Engineer: The target is the CsbD-like domain-containing protein from Chloroflexota, and the site is a chemical puzzle. Its helices and loops crowd arginines and lysines (Lys5, Arg50, Arg53, Arg61, Arg65) against acids (Asp2, Glu39, Glu55, Asp57), with only small greasy patches such as Val54 and Met58. A binder has to pair those charges and still find something to pack against. The binder here is an antibody Fv; H: and L: mark its heavy and light chains, residues without a prefix belong to the target, and numbering runs sequentially along each chain.

Target sequence: MDPTKDILQGKWPELKGQVQQKWGKLTDEDIARLSGKAEEFANLLQQRYRYGRVEADMEIRNWLRHPGKERAKA

Starting binder: VH: QVQLQESGPGLVKPSQTLSLSCTVSGGSISSEDYIWSWIRQYPGKGLEWIGYILFDDFTSYNPSLKSRITISQHTSENQFSLKLNSVTVADTAVYYCARTGVYSEYGSAFDIWGQGTMVTVSS VL: QSVLTQPPSASGSPGQSVTISCTGTSSDIGGYDYVSWYQHHPGKAPKLIISEVSKRPSGVPDRFSGSKSGNTASLTVSGLQAEDEAEYYCSSDAIGGSAVFGGGTKLTVL

Structure prediction before any mutation:
Amino acid sequence: MDPTKDILQGKWPELKGQVQQKWGKLTDEDIARLSGKAEEFANLLQQRYRYGRVEADMEIRNWLRHPGKERAKA
Amino acid sequence: QVQLQESGPGLVKPSQTLSLSCTVSGGSISSEDYIWSWIRQYPGKGLEWIGYILFDDFTSYNPSLKSRITISQHTSENQFSLKLNSVTVADTAVYYCARTGVYSEYGSAFDIWGQGTMVTVSS
Amino acid sequence: QSVLTQPPSASGSPGQSVTISCTGTSSDIGGYDYVSWYQHHPGKAPKLIISEVSKRPSGVPDRFSGSKSGNTASLTVSGLQAEDEAEYYCSSDAIGGSAVFGGGTKLTVL
């Protein structure tokens, strides 16, 4: 069981309204297709932001842990 | 020095579950700075990424294998494991574990690999 | 079958340069600057020699260099030495998954 994935699924109605604040390239239609599953969200970020999969996963995880905080790439 | 070593059976029968462990020495499986991957190499040809796990049990799986894969951490043994269900001859490969530094100077490359373990699926 | 295409073999004499290609699509090499190269001597663990297209990890000689143009990445080994005889694999991030790999190139030092 993945605690980060559980947070995303459990709080999706509240989080859904905040997604575009971080990821402005995502359209309303993009957001409407998401159901709170981390894999769907990561796939969308890979498509719109050309993130690698690790980057997409980390962006979602970091957003859920520390809203607004970004980690520096070495 | 961080080192990775794969272990598990070399021969598995079709329809059974392939189980492998990767033992980490010189470092901690619980580090939040690393992801821990499984990769396999088909006989005489290419490599295929299987999936990875993070310290908080977050997993990411190759979509072509997702329905058959489980990757787990075993923190007390400083190990992570691969289970691949319902194997066929097509799953015959050398299996590697590998590390990626999430925020390291190497980017998303696999900076440390195990030596690999050969797994043959045969009836 | 590998996702990325590499020549199955390459060769050169000591002191010469050899370039190994790795061709993908806009969904991997063309779309990401996360190309890596691995050196694999039989019986040993693969070793990372290039990351992020052109970066060398500490301890990798500067005679190894990497680049890309469009959908094709290249590894160049200059000043070829006997110990460079190995199999070389490229990899890239890709949409829909983590890493995709080439099929490997066996480099022979003549």

Analyst: One caution first. Every structure and binding effect discussed here comes from a structure prediction model and how it scores the interface; nothing has been measured.

Engineer: The first variant is H:Ile35Val/H:Tyr103Ile. H:Ile35 packs against target Val54, while H:Tyr103 hydrogen-bonds to Asn62 and lies against Arg71. What happens?

Analyst: The variant scores level with the running best, which stays as it is. H:Val35 still packs on Val54, but H:Ile103 has no lasting contact with the target. Valine is smaller yet still hydrophobic, which probably explains why the Val54 contact survives.

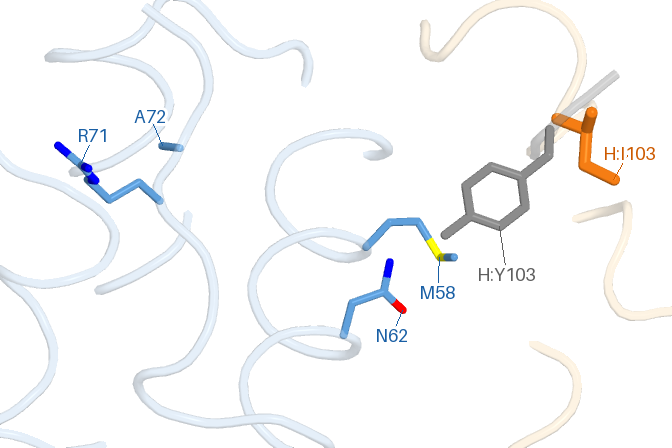
H:Tyr103Ile beside target residues Met58, Asn62, Arg71 and Ala72, with the old side chain in gray, the new one in orange and the target in blue. The close-ups each come from a single predicted structure, whose polar contacts are dashed; the text counts only contacts that most of the models share.

Engineer: Next is L:Tyr32Phe/L:Gly97Thr. L:Tyr32 packs across Arg50, Tyr51 and Gly52 of the target, and the backbone of L:Gly97 hydrogen-bonds to Gln46.

Analyst: This variant is predicted to improve binding, and both edits carry forward. L:Phe32 keeps all three contacts. L:Thr97 only grazes Gln46 and Arg53, but the backbone of neighboring L:Gly96 now hydrogen-bonds to Gln46, and H:Phe58 gains packing on Met58. The aromatic ring, rather than the hydroxyl, seems to be what matters at L:32, though the two edits cannot be credited separately.

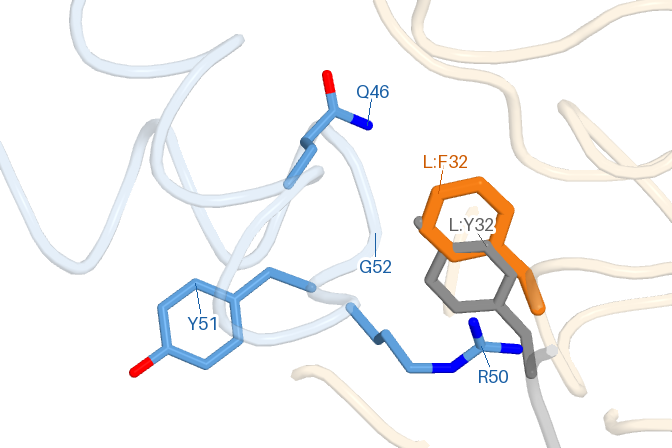
L:Tyr32Phe with target residues Gln46, Arg50, Tyr51 and Gly52.

Engineer: Then H:Leu54Phe/L:Gly96Asn. H:Leu54 sits against target Met58 and Arg61; L:Gly96 offers that backbone hydrogen bond to Gln46.

Analyst: There is no real change in silico, so neither edit is kept. H:Phe54 covers the same two residues. L:Asn96 retains the backbone bond to Gln46 and adds packing on Asn43 and a hydrogen bond to Gln47, while H:Phe58 trades Met58 for Asp2 and Lys5. Asparagine's polar side chain suits this polar stretch, but the extra contacts bring no predicted gain.

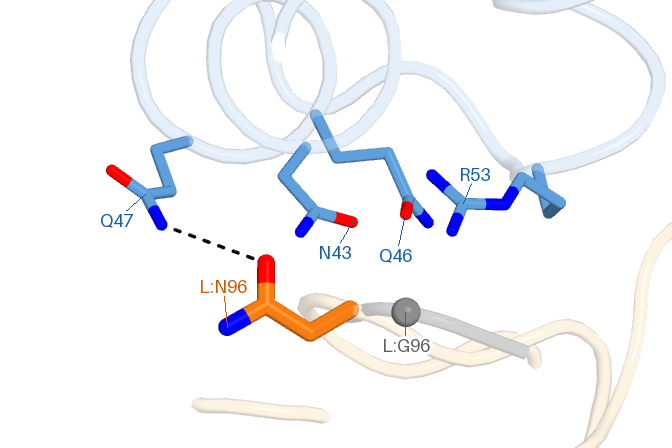
L:Gly96Asn with target residues Asn43, Gln46, Gln47 and Arg53.

Engineer: The next variant has three edits: H:Tyr103Glu/L:Gly30Tyr/L:Ala94Ile. H:Tyr103 now bonds to and packs on Arg71 and also touches Lys73. The backbones of L:Gly30 and L:Ala94 hydrogen-bond to Arg50 and Gln46.

Analyst: It falls far below the running best, which is unchanged. The model no longer settles on a trustworthy placement, so there are no new contacts to read. An acid near Arg71 and Lys73 looks reasonable on charge alone, so the contacts do not explain the drop, and any of the three edits could be responsible.

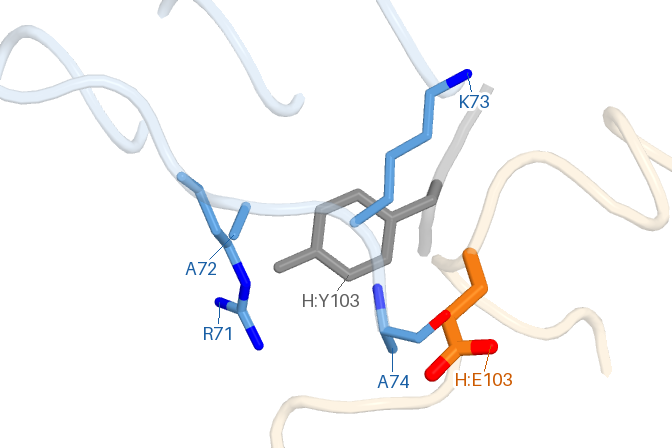
H:Tyr103Glu laid onto the earlier design's pose, with target residues Arg71, Ala72, Lys73 and Ala74.

Engineer: What about H:Asp56Ser/L:Phe32Leu? H:Asp56 makes salt bridges with target Arg61 and Arg65, and L:Phe32 packs on Arg50, Tyr51 and Gly52.

Analyst: The modelled interaction becomes far weaker, again without a reliable pose, and both edits are dropped. Serine has no charge to offer the two arginines, and leucine has no aromatic ring. Either loss could hurt, and this variant does not separate them.

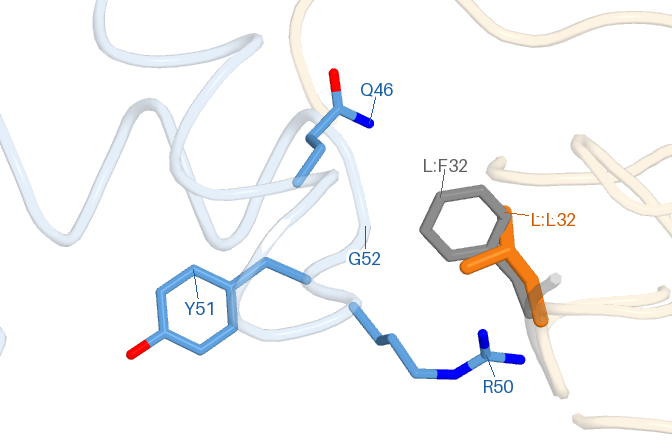
L:Phe32Leu laid onto the earlier design's pose, with target residues Gln46, Arg50, Tyr51 and Gly52.

Engineer: Now three neighbors on one heavy-chain loop: H:Leu54Phe/H:Phe55Ser/H:Asp57Phe. H:Leu54 packs on Met58 and Arg61, H:Phe55 on Arg61, and H:Asp57 lightly brushes Asp2.

Analyst: This one outperforms the running best, and all three edits carry forward. H:Phe54 reaches Asp57 as well as Met58 and Arg61, H:Ser55 has no lasting contact, and H:Phe57 skims Met1 and Asp2. H:Phe58 moves from Met58 to Lys5, and H:Tyr103 loses Arg71. The larger ring at H:54 may help by covering more of the target, but the gain belongs to the trio.

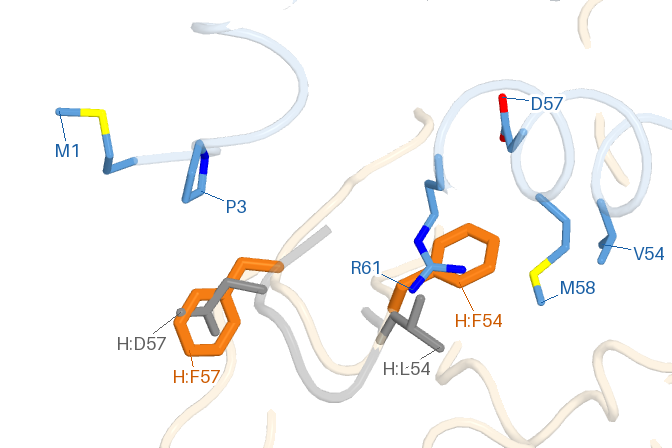
H:Leu54Phe and H:Asp57Phe with target residues Met1, Pro3, Val54, Asp57, Met58 and Arg61.

Engineer: Next, H:Ser60Arg/L:Tyr34Trp/L:Thr97Arg. H:Ser60 hydrogen-bonds to target Asp57; L:Tyr34 packs on Gly52 and bonds to Glu55; L:Thr97 barely reaches Gln46 and Arg53.

Analyst: The variant is predicted to impair binding, so the running best stands. The binder also sits differently on the target: H:Arg60 forms a salt bridge with Asp6, L:Trp34 packs on Arg61, and L:Arg97 skims Met1 and Asp2. Tryptophan cannot replace tyrosine's hydroxyl, which may be why the Glu55 bond is gone, but the shifted pose prevents blaming one edit.

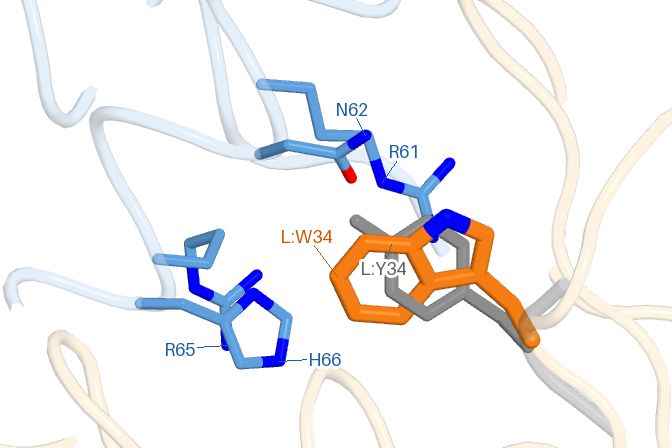
L:Tyr34Trp, with the old binder laid onto the new pose, and target residues Arg61, Asn62, Arg65 and His66.

Engineer: And H:Thr59Ser/H:Ser108Asp? H:Thr59 hydrogen-bonds to Asp2 and Lys5 through its backbone, and also bonds to Lys5 through its side chain. H:Ser108 makes only slight contact with Arg53 and Val54.

Analyst: Predicted binding is essentially flat, and neither edit is adopted. H:Ser59 keeps the backbone bonds. H:Asp108 packs on Gly52 and Val54 and hydrogen-bonds to the target backbone at Arg53 and Val54, while H:Tyr103 regains Asn62. Why these added contacts earn nothing is not clear from the model.

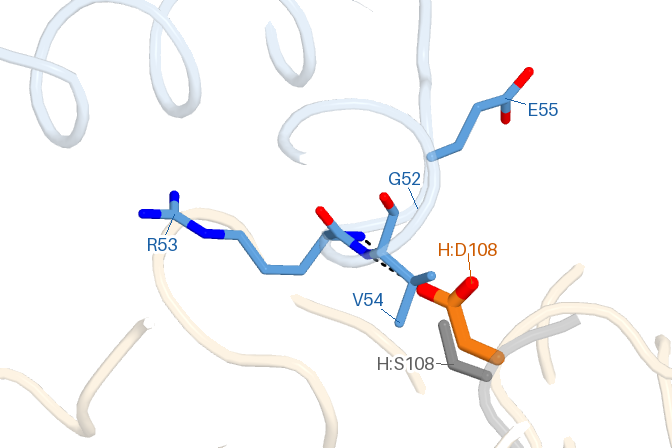
H:Ser108Asp with target residues Gly52, Arg53, Val54 and Glu55.

Engineer: The next pair is H:Phe57Tyr/H:Phe58Tyr. H:Phe57 skims Met1 and Asp2, whereas H:Phe58 is buried among Thr4, Lys5, Ala38, Asp57 and Arg61.

Analyst: The pair scores below the running best and is set aside. H:Tyr57 still has only light contacts, now including Pro3. H:Tyr58 gains Asp2 and Met58 but loses Ala38, and H:Phe54 lets go of Asp57. The added hydroxyl may fit poorly in the packed spot at H:58, though H:57 changes too.

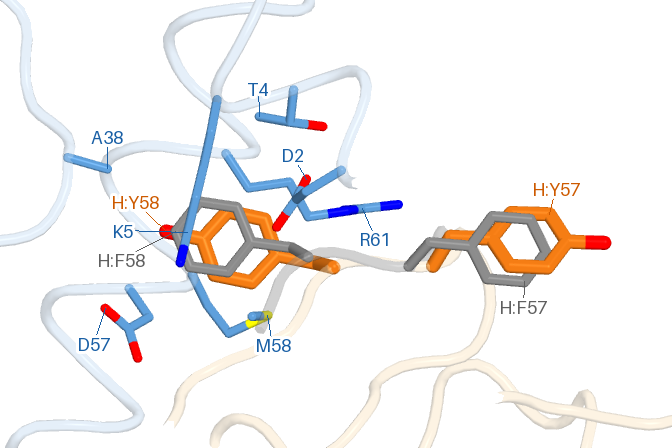
H:Phe58Tyr and H:Phe57Tyr with target residues Asp2, Thr4, Lys5, Ala38, Asp57, Met58 and Arg61.

Engineer: H:Phe58Tyr appears again, this time as H:Phe58Tyr/L:Tyr34Ile. H:Phe58 has the same packing as before, and L:Tyr34 still packs on Gly52 and bonds to Glu55.

Analyst: Affinity is expected to drop sharply, with no dependable pose, and the running best remains. Isoleucine cannot hydrogen-bond to Glu55 through its side chain, which is a plausible part of the loss. How much comes from H:Tyr58 is unresolved.

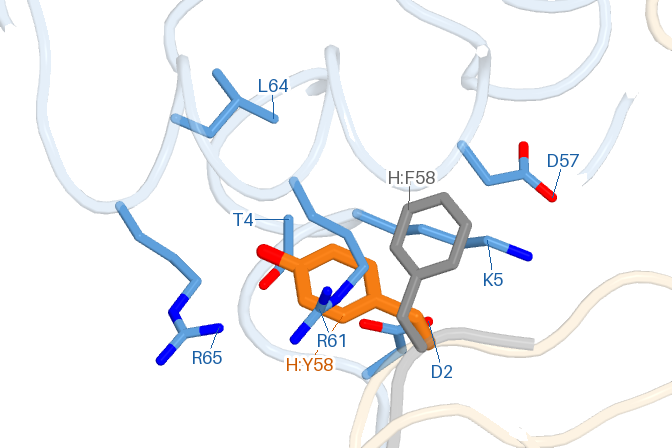
H:Phe58Tyr laid onto the earlier design's pose, with target residues Asp2, Thr4, Lys5, Asp57, Arg61, Leu64 and Arg65.

Engineer: H:Ile35Val also returns, in H:Ile35Val/H:Glu105Lys. H:Ile35 packs on target Val54, and H:Glu105 has no steady contact.

Analyst: This variant scores above the running best, and both edits carry forward. H:Val35 still packs on Val54, and H:Lys105 touches nothing consistently. The listed contacts are the same before and after, so they do not explain the gain.

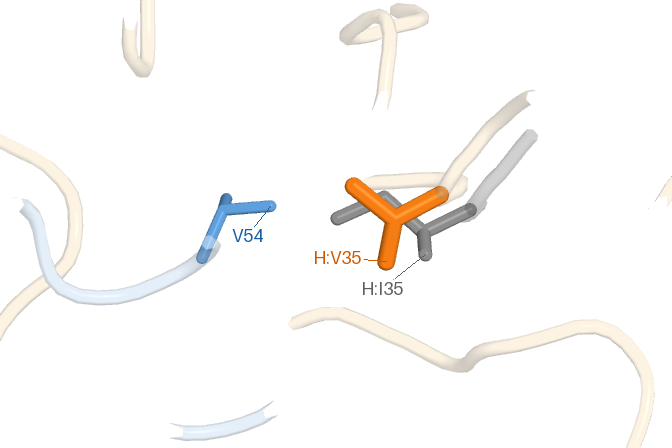
H:Ile35Val with target residue Val54.

Engineer: Consider L:Tyr34Arg/L:Gly96Arg. L:Tyr34 holds Gly52 and Glu55; the backbone of L:Gly96 hydrogen-bonds to Asn43 and Gln46.

Analyst: The variant underperforms badly in silico and is rejected. L:Arg34 actually looks well connected, with a salt bridge to Glu55, packing on Gly52 and a hydrogen bond to the backbone of Arg50. L:Arg96, however, loses both backbone bonds and only grazes Asn43 and Arg53. Adding positive charge near Arg50 and Arg53 is a likely cost.

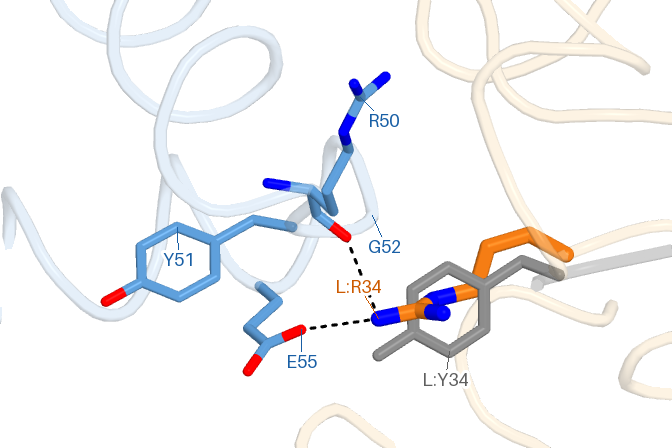
L:Tyr34Arg with target residues Arg50, Tyr51, Gly52 and Glu55.

Engineer: Then H:Phe57Asn/H:Thr59Val. H:Phe57 lies lightly on Met1 and Asp2, and H:Thr59 bonds to Asp2 and Lys5 through its backbone.

Analyst: The score barely moves, and the running best is retained. H:Asn57 makes the same light contacts, and H:Val59 keeps both backbone bonds. Those bonds do not depend on the side chain's hydroxyl, which probably explains why valine is tolerated.

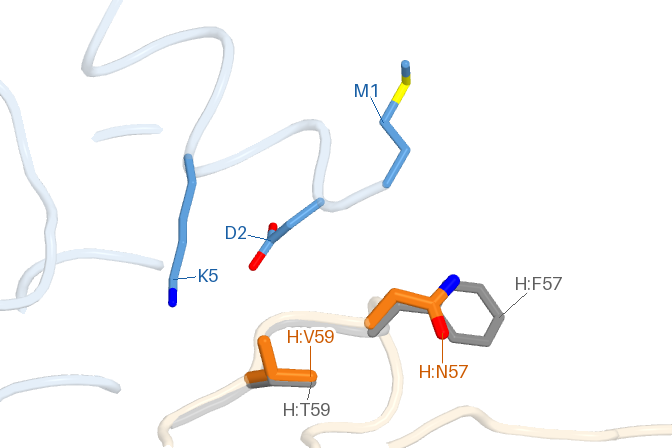
H:Thr59Val and H:Phe57Asn with target residues Met1, Asp2 and Lys5.

Engineer: Now H:Tyr52Phe/H:Phe58Ala/L:Tyr34Lys. H:Tyr52 packs on Val54 and Asp57, bonds to Asp57, and bonds to the backbone of Arg53 and Val54. H:Phe58 and L:Tyr34 keep their familiar contacts.

Analyst: Binding is predicted to suffer, and none of the three is kept. H:Phe52 packs on Arg53 and Val54 without hydrogen bonds, H:Ala58 is left with faint touches on Asp2, Thr4 and Arg61, and L:Lys34 merely brushes Glu55. The variant gives up polar bonds and aromatic bulk together, so the loss is shared.

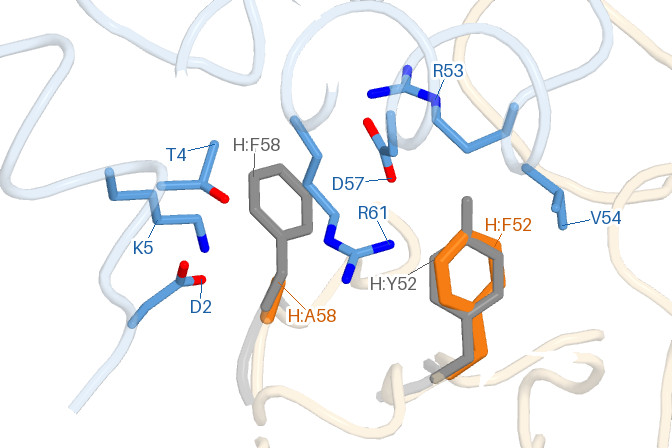
H:Tyr52Phe and H:Phe58Ala with target residues Asp2, Thr4, Lys5, Arg53, Val54, Asp57 and Arg61.

Engineer: What of H:Phe54Gln/L:Gly96Asp? H:Phe54 packs on Val54, Asp57, Met58 and Arg61, and L:Gly96 has its backbone bonds to Asn43 and Gln46.

Analyst: The modelled interaction weakens severely, so the running best holds. H:Gln54 bonds to Arg61 and still packs there and on Met58, but loses Val54 and Asp57. L:Asp96 loses its backbone bonds, and H:Tyr52 loses its bonds to the target backbone. Polar glutamine is probably a poor substitute for a ring over Val54, though L:Asp96 may matter as much.

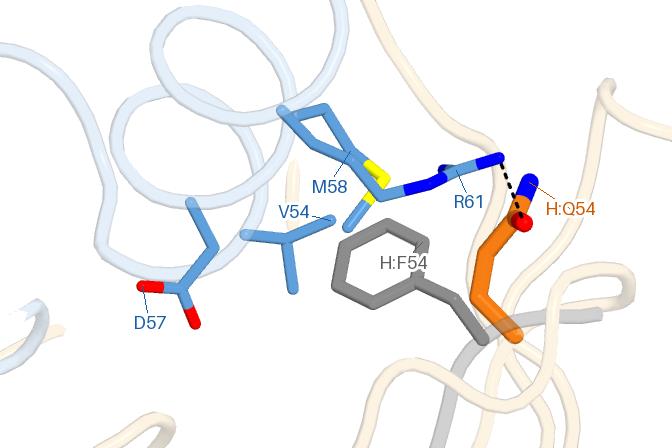
H:Phe54Gln with target residues Val54, Asp57, Met58 and Arg61.

Engineer: And H:Phe58Trp/L:Ala94Thr? H:Phe58 packs on Thr4, Lys5, Ala38, Asp57 and Arg61, and the backbone of L:Ala94 hydrogen-bonds to Gln46.

Analyst: It comes out even with the running best, so nothing changes. H:Trp58 keeps every contact, adds Asp2 and Ile60, and hydrogen-bonds to Asp57; L:Thr94 keeps its backbone bond. Another large aromatic seems able to fill the H:58 position.

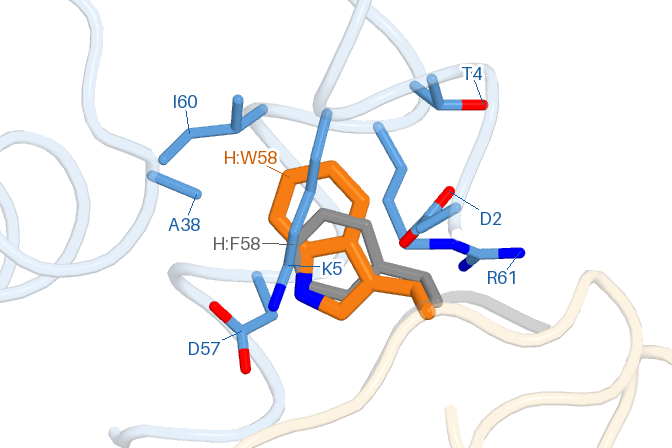
H:Phe58Trp with target residues Asp2, Thr4, Lys5, Ala38, Asp57, Ile60 and Arg61.

Engineer: Which design leads, and what does this target want from a binder?

Analyst: The leader is the design that gained H:Ile35Val/H:Glu105Lys on top of the earlier accepted edits. It is predicted to be far better than the start, though the model is only moderately confident in its interface.

Final binder: VH: QVQLQESGPGLVKPSQTLSLSCTVSGGSISSEDYVWSWIRQYPGKGLEWIGYIFSDFFTSYNPSLKSRITISQHTSENQFSLKLNSVTVADTAVYYCARTGVYSKYGSAFDIWGQGTMVTVSS VL: QSVLTQPPSASGSPGQSVTISCTGTSSDIGGFDYVSWYQHHPGKAPKLIISEVSKRPSGVPDRFSGSKSGNTASLTVSGLQAEDEAEYYCSSDAIGTSAVFGGGTKLTVL

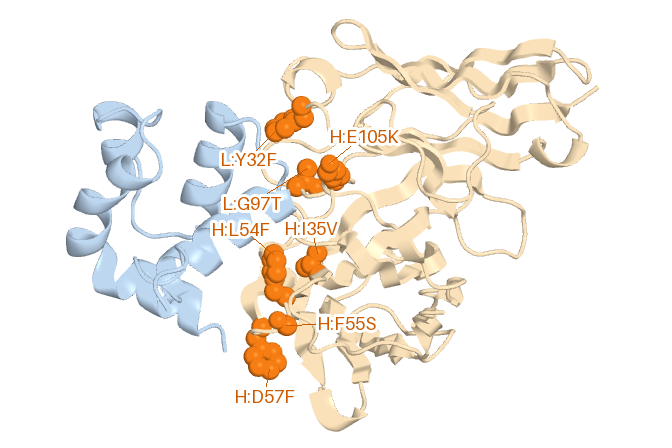
The whole final complex, with the target in pale blue, the binder in pale orange and the side chains that differ from the start as orange spheres.

Analyst: The predictions favor aromatic rings at three positions. H:54 does well with phenylalanine over Val54, Met58 and Arg61, and glutamine appears only in a steep loss. H:58 accepts phenylalanine or tryptophan, while tyrosine and alanine appear only in losing variants. L:32 favors phenylalanine against Arg50 and Tyr51; leucine features in a collapse.

Polar and charged partners matter too. H:Asp56 faces Arg61 and Arg65, and its one replacement, serine, comes with a large loss. H:Tyr52 and L:Tyr34 combine packing with hydrogen bonds, and tryptophan, isoleucine, arginine and lysine at L:34 all sit in losing variants. H:Lys66 pairs with Glu39 but is never varied.

Elsewhere the backbone does the work. H:59 tolerates serine or valine, and L:94 tolerates threonine. At L:96, asparagine keeps the backbone bond to Gln46 and costs nothing, whereas arginine and aspartate lose it in variants that fail badly. At H:35, valine is enough to meet Val54.

So the advice is to keep the rings, keep the acid facing the arginines, and avoid extra positive charge beside Arg50 and Arg53. Extra contacts alone are a weak guide, since several variants gain them without scoring higher. Most of these lessons come from edits made together, so each deserves testing alone.